Side-chain swaps in a nanobody against a HigA2-like protein

How does a nanobody hold a mostly helical surface where greasy side chains lie among amides and acids? It must cover the hydrocarbon while leaving the polar groups either water or new hydrogen-bond partners. That is the problem at this site on a HigA2-like helix-turn-helix domain-containing protein.

Target sequence: MIDTQIRHTTEANGNVFADLGFAPQEAQQLKSASEQLIMNKLVLMNAVSEWIKENHLKQAEAASILGVSRPRISDIVNHKTDKFTLDALVSFVSKTGRSVQVSLV

Starting nanobody: EVQLVESGGGLVQAGGSLRLSCAASGFLSRSDVLGWYRQAPGKQRVVVASIISDGTIFYANSVKGRFTISRDNAKNTVYLQMNSLKPEDTAVYYCARPYLSIGGISFSWGQGTQVTVSS

Every structure and binding outcome here comes from computation, not experiment. Numbering is sequential along each chain and follows no antibody scheme. Each round makes one swap in the baseline, the best nanobody so far.

What does I52L do in CDR2, where Ile52 rests against the target's Asn46 and His79? Computed binding goes up, and the swap enters the baseline. Leu52 keeps His79 and trades Asn46 for the target's Leu42. Moving the branch one carbon outward probably helps it reach this hydrophobic neighbour.

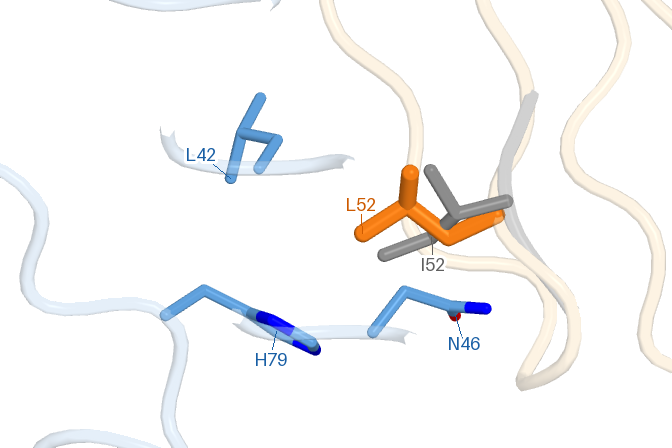
I52L, with the old side chain gray, the new one orange, and target Leu42, Asn46 and His79 blue. Throughout, dashed lines are the polar contacts of just the one model drawn; a bond that most other predictions lack is treated as absent in the text.

Val33 in CDR1 touches the target's Asn46, so how does V33Y fare? The modelled interface deteriorates sharply, and valine stays. The variant cannot be placed reliably on the target, leaving its contacts unknown. A tyrosine ring may simply be too large for this position.

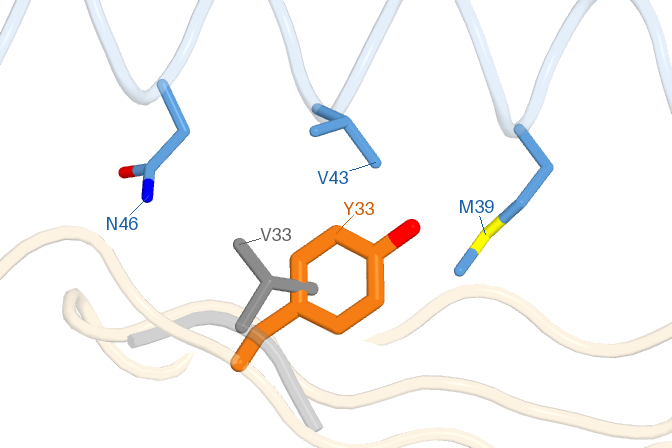
V33Y beside target Met39, Val43 and Asn46.

What happens with F58K, which replaces a CDR2 ring lying across the target's Glu35, Ile38 and Leu42? Predicted binding is far weaker, so Phe58 remains. No trustworthy arrangement of the complex emerges. Although lysine could in principle pair with glutamate, a flexible, charged chain is probably a poor cover for the two hydrophobic residues.

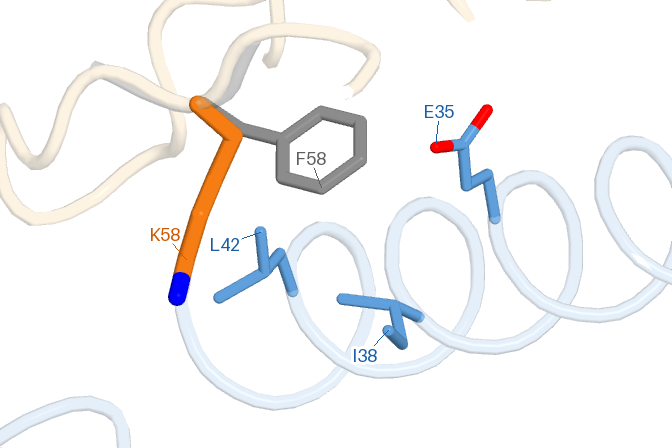
F58K laid onto the earlier design's pose, with target Glu35, Ile38 and Leu42.

How does V33Q compare with the valine that contacts the target's Asn46? It is predicted to be deleterious and is dropped. Gln33 meets the target's Val43 instead, while the nanobody's Ser53 loses its backbone hydrogen bond to Asn46 and its packing against target Glu50. The longer side chain seems to disturb the neighbouring loop.

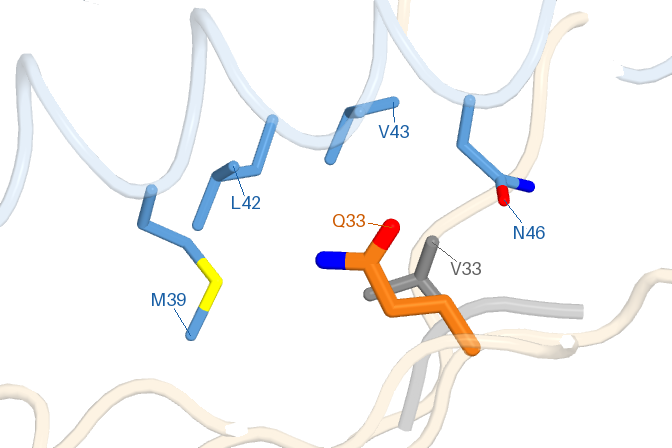
V33Q among target Met39, Leu42, Val43 and Asn46.

In CDR3, Pro98 sits against the target's Val43; what follows from P98W? Computed binding goes down, and proline is kept. Trp98 touches both Val43 and target Met39, and some packing appears elsewhere. In CDR2, however, Leu52 leaves target Leu42, and Ser53 loses the same contacts as in the previous round. The bulky ring may gain its surface at the expense of that loop's fit.

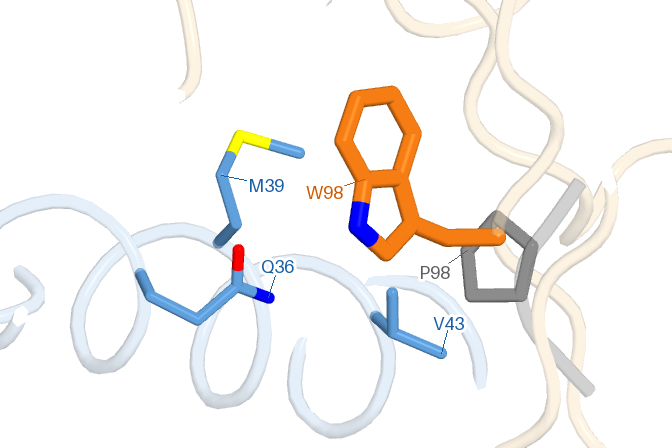
P98W with target Gln36, Met39 and Val43.

What about T56V, at a CDR2 threonine that both touches and hydrogen-bonds to the target's His79? Predicted binding is weaker, leaving the baseline unchanged. Val56 still touches the histidine but cannot bond to it. Since the two side chains have nearly the same shape, the missing hydroxyl is the likely cause.

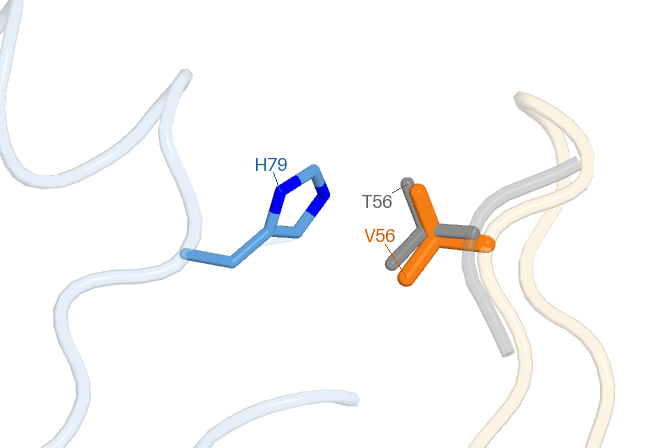
T56V next to target His79.

Asp54 in CDR2 also hydrogen-bonds to the target's His79, so what does D54Y do? Computed binding goes down steeply, and the swap is discarded. The model settles on no dependable pose. Losing a compact, charged partner for histidine could be responsible, as could the added bulk.

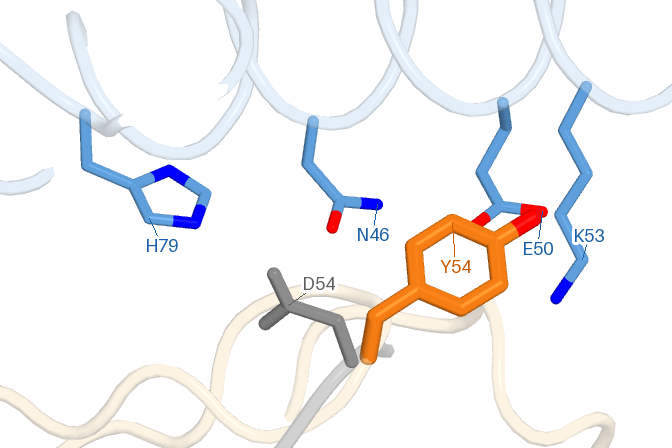
D54Y laid onto the earlier design's pose, with target Asn46, Glu50, Lys53 and His79.

What comes of F107Y in CDR3, where Phe107 only grazes the target's Gln36 and Asn40? The modelled interface improves, and Tyr107 joins Leu52 in the baseline. The tyrosine hydrogen-bonds to both amides. Its hydroxyl can donate and accept, which probably lets a ring that was already nearby make use of this polar patch.

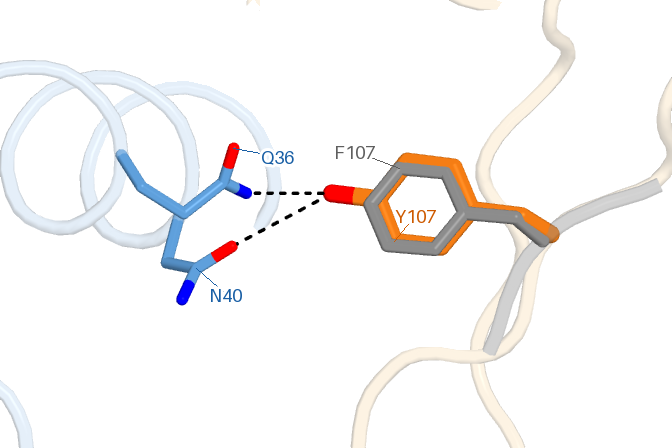
F107Y with target Gln36 and Asn40.

Ser50 in CDR2 leans on the target's Met39; what if S50G removes its side chain? The swap is predicted to be beneficial and is carried forward. Gly50 hardly reaches Met39, but the nanobody shifts and its Val33 gains contact with target Val43. Clearing a hydroxyl from beside the methionine may let the surfaces settle together more comfortably.

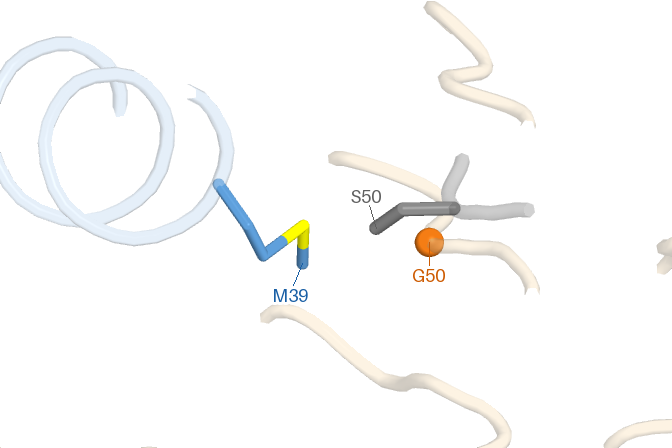
S50G beside target Met39.

How does S53H fare, given that Ser53 in CDR2 hydrogen-bonds to the target's Asn46 and Glu50? Computed binding goes down, so serine stays. His53 finds no lasting contact, the pose moves, and the nanobody's Leu52 loses target Leu42. Histidine can form hydrogen bonds too, but its ring is probably too large to make them from this close.

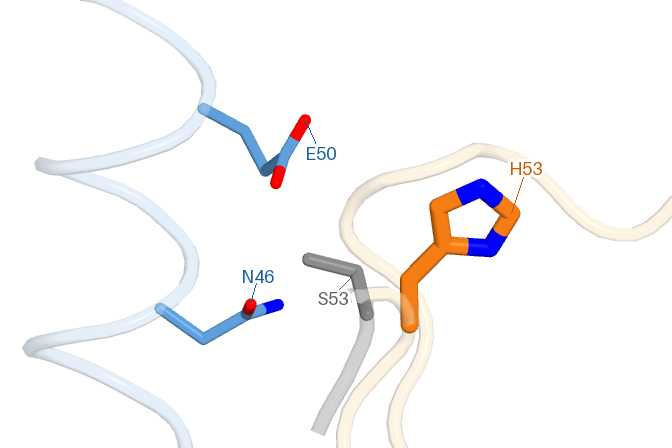
S53H with target Asn46 and Glu50.

Leu52 now lies against the target's Leu42, Asn46 and His79, so what does L52S change? Predicted binding is much weaker, and leucine is retained. Ser52 merely brushes Asn46 and His79, and in the shifted pose its neighbour Ser53 loses its hydrogen bonds. Leucine apparently supplies hydrophobic contact while also holding the loop's polar groups in position.

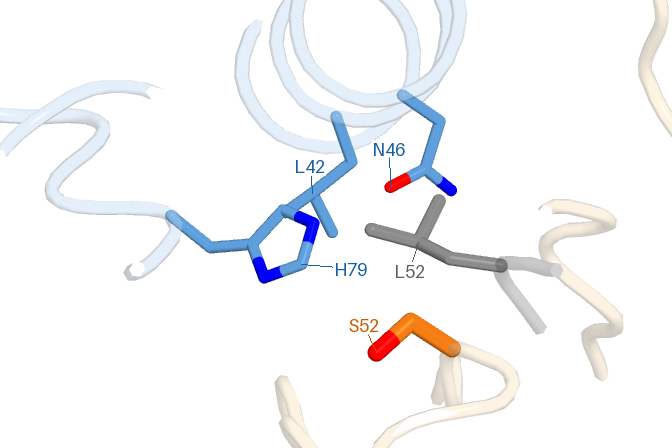
L52S among target Leu42, Asn46 and His79.

What is the effect of I105F, where Ile105 of CDR3 nestles among the target's Asn40, Val43 and Leu44? The modelled interface deteriorates, and the baseline stands. Phe105 touches the same residues, but despite some new packing elsewhere, the framework's Tyr37 loses its hydrogen bond and contact with target Gln36. Making room for the ring may pull that pair apart.

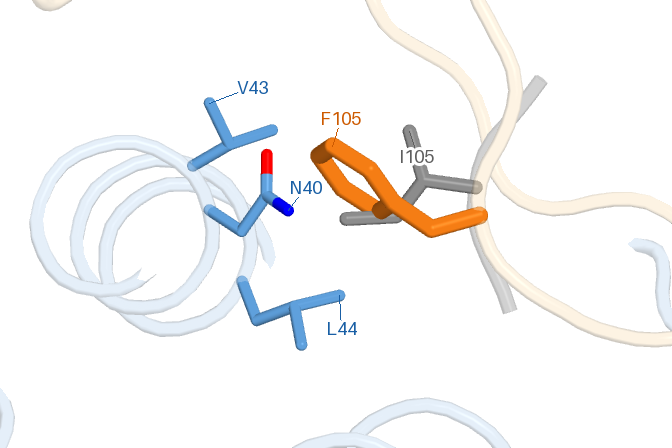
I105F with target Asn40, Val43 and Leu44.

What if D54L replaces the aspartate bonded to target His79 with a hydrocarbon of similar size? This is predicted to be strongly deleterious, and Asp54 stays. Leu54 lies against the target's Ser49 and Glu50, the histidine bond is gone, and the nanobody's Val33 and Ser53 lose contacts. Taken with D54Y, this suggests that the carboxylate matters beyond its size.

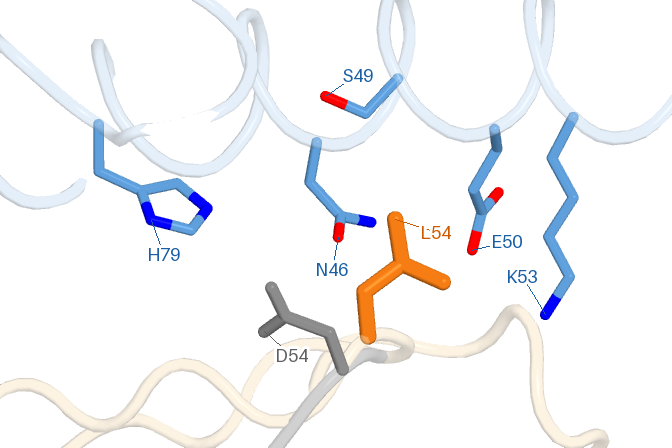
D54L with target Asn46, Ser49, Glu50, Lys53 and His79.

Ile102 in CDR3 touches the target's Val100 in the starting design but has no steady partner in the baseline; how does I102V turn out? Computed binding is about the same, and the swap is not adopted. Val102 has no consistent contact either, so the deleted methyl group probably contributes little.

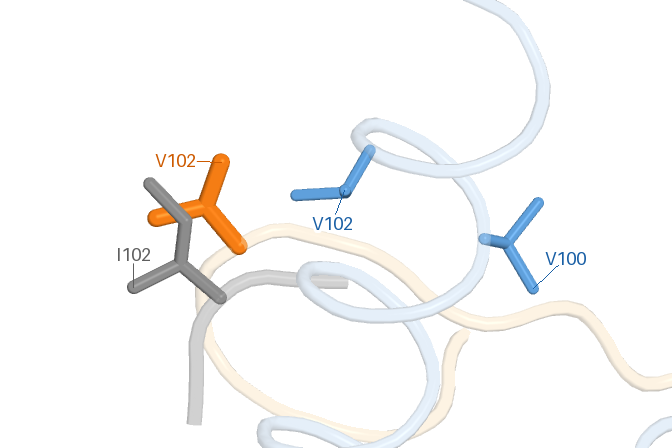
Nanobody swap I102V with the target's Val100 and Val102.

What does I105N do to the spot where isoleucine meets the target's Asn40, Val43 and Leu44? The modelled interface deteriorates badly, so Ile105 remains. Asn105 holds no stable contact, the nanobody moves, and its Ser31 and Val33 both lose target Asn46. A small amide presumably cannot replace hydrocarbon against valine and leucine, and the effect appears to spread as far as CDR1.

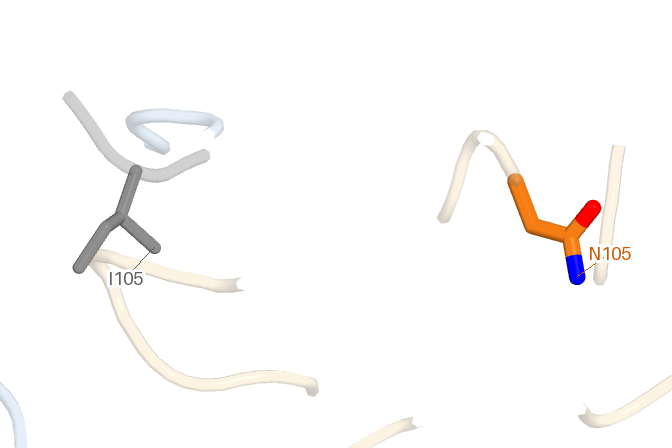
I105N with the old binder laid onto the new pose and no target residue near enough to draw.

How does F58V compare with the ring that spans the target's Glu35, Ile38 and Leu42? Predicted binding is weaker, and the swap is set aside. Val58 reaches only Leu42. It keeps the hydrophobic character that lysine lacks, but seems too short to cover this stretch of helix.

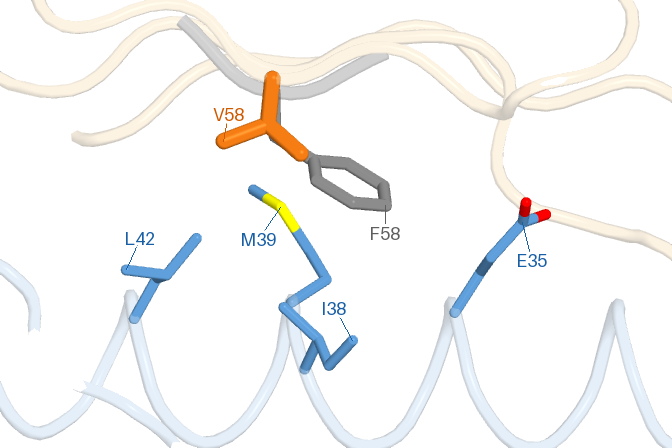
F58V beside target Glu35, Ile38, Met39 and Leu42.

With Val33 touching both Val43 and Asn46 of the target, what does V33L bring? Computed binding goes down, and valine is kept again. Leu33 contacts the target's Met39 and Leu42 instead, the pose shifts, and the nanobody's Ser53 loses its hydrogen bonds. Tyrosine, glutamine and leucine differ in chemistry but are all larger than valine, which points to limited room.

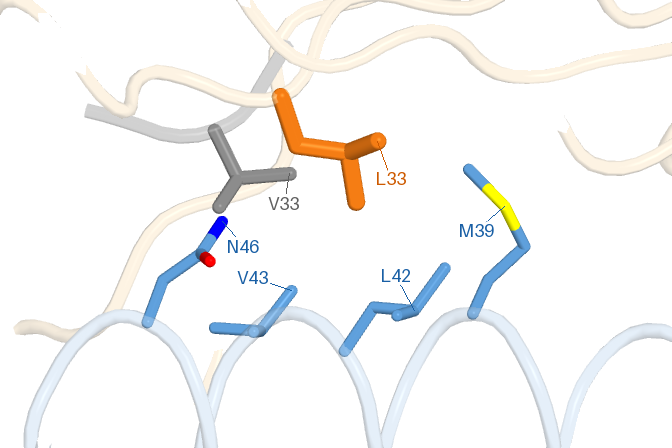
V33L among target Met39, Leu42, Val43 and Asn46.

What happens when F58Y adds a hydroxyl to the ring covering target Glu35, Ile38 and Leu42? The swap is predicted to be highly deleterious, and Phe58 stays. Tyr58 keeps Ile38 and Leu42 but loses Glu35 as the pose changes. That alone hardly explains so large a drop, though the hydroxyl may lack room or a partner here.

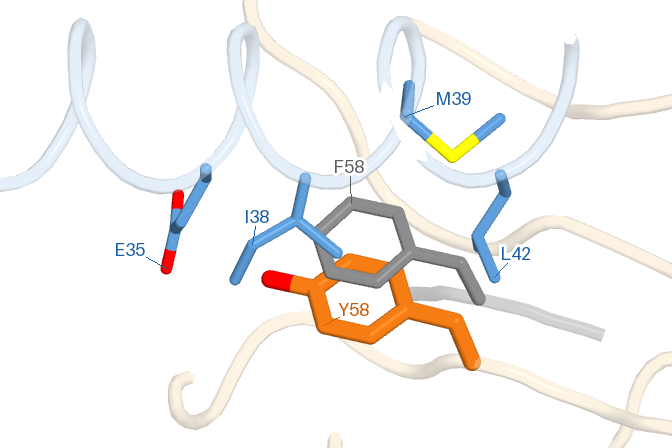
F58Y with target Glu35, Ile38, Met39 and Leu42.

What does I102Y do by putting a longer, aromatic side chain where Ile102 makes no regular target contact? It is predicted to be neutral, and the baseline keeps isoleucine. Tyr102 also finds no lasting partner. As with valine, the result suggests a position at the fringe of the interface.

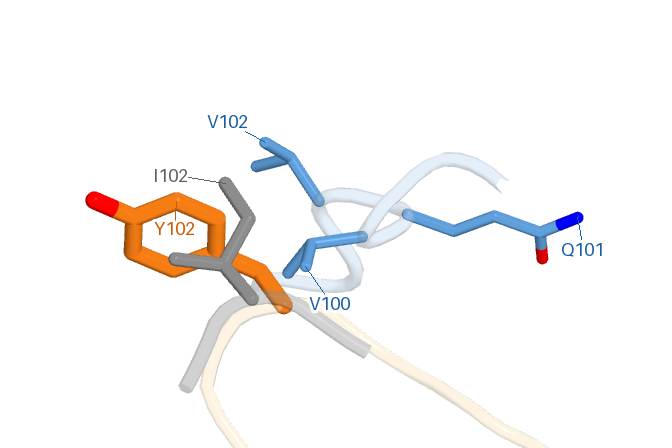
Nanobody swap I102Y with the target's Val100, Gln101 and Val102.

The best design overall carries I52L, F107Y and S50G. Its predicted binding is far stronger than that of the starting nanobody, and its interface is modelled with confidence.

Its sequence is: EVQLVESGGGLVQAGGSLRLSCAASGFLSRSDVLGWYRQAPGKQRVVVAGILSDGTIFYANSVKGRFTISRDNAKNTVYLQMNSLKPEDTAVYYCARPYLSIGGISYSWGQGTQVTVSS

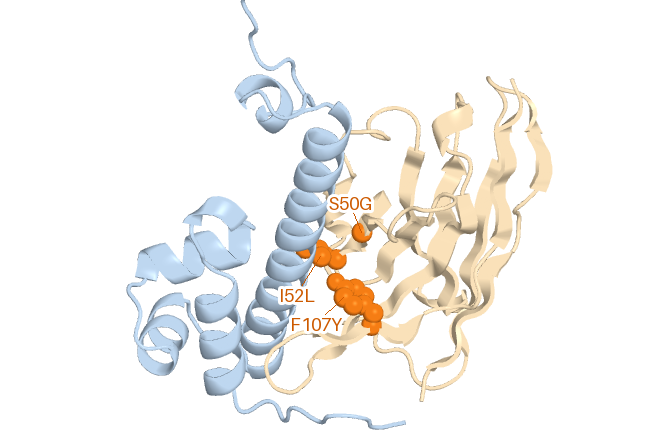
The whole final complex, with the target pale blue, the nanobody pale orange and the side chains that differ from the start as orange spheres.

So what does this target want from a binder? The predictions favor closely fitted hydrophobic side chains along its helix: Phe58 over target Ile38 and Leu42, Leu52 against Leu42 and His79, and Ile105 against Val43 and Leu44. Between these they favor compact nanobody residues, namely Val33, Gly50 and Pro98.

They also favor specific partners for the polar groups. The nanobody's Ser53 serves target Asn46 and Glu50, its Asp54 and Thr56 serve His79, and its Tyr107 serves Gln36 and Asn40. Nanobody position 102 tolerates both alternatives tried.

The changes to avoid, on these predictions, are extra bulk at nanobody positions 33, 53, 98 and 105, polar replacements at 52, 58 and 105, a shorter side chain at 58, and loss of the hydrogen bonds from 54 and 56. A hydroxyl is best judged by its surroundings, since the same phenylalanine-to-tyrosine swap is favored beside the target's amides and strongly disfavored over its hydrophobic patch.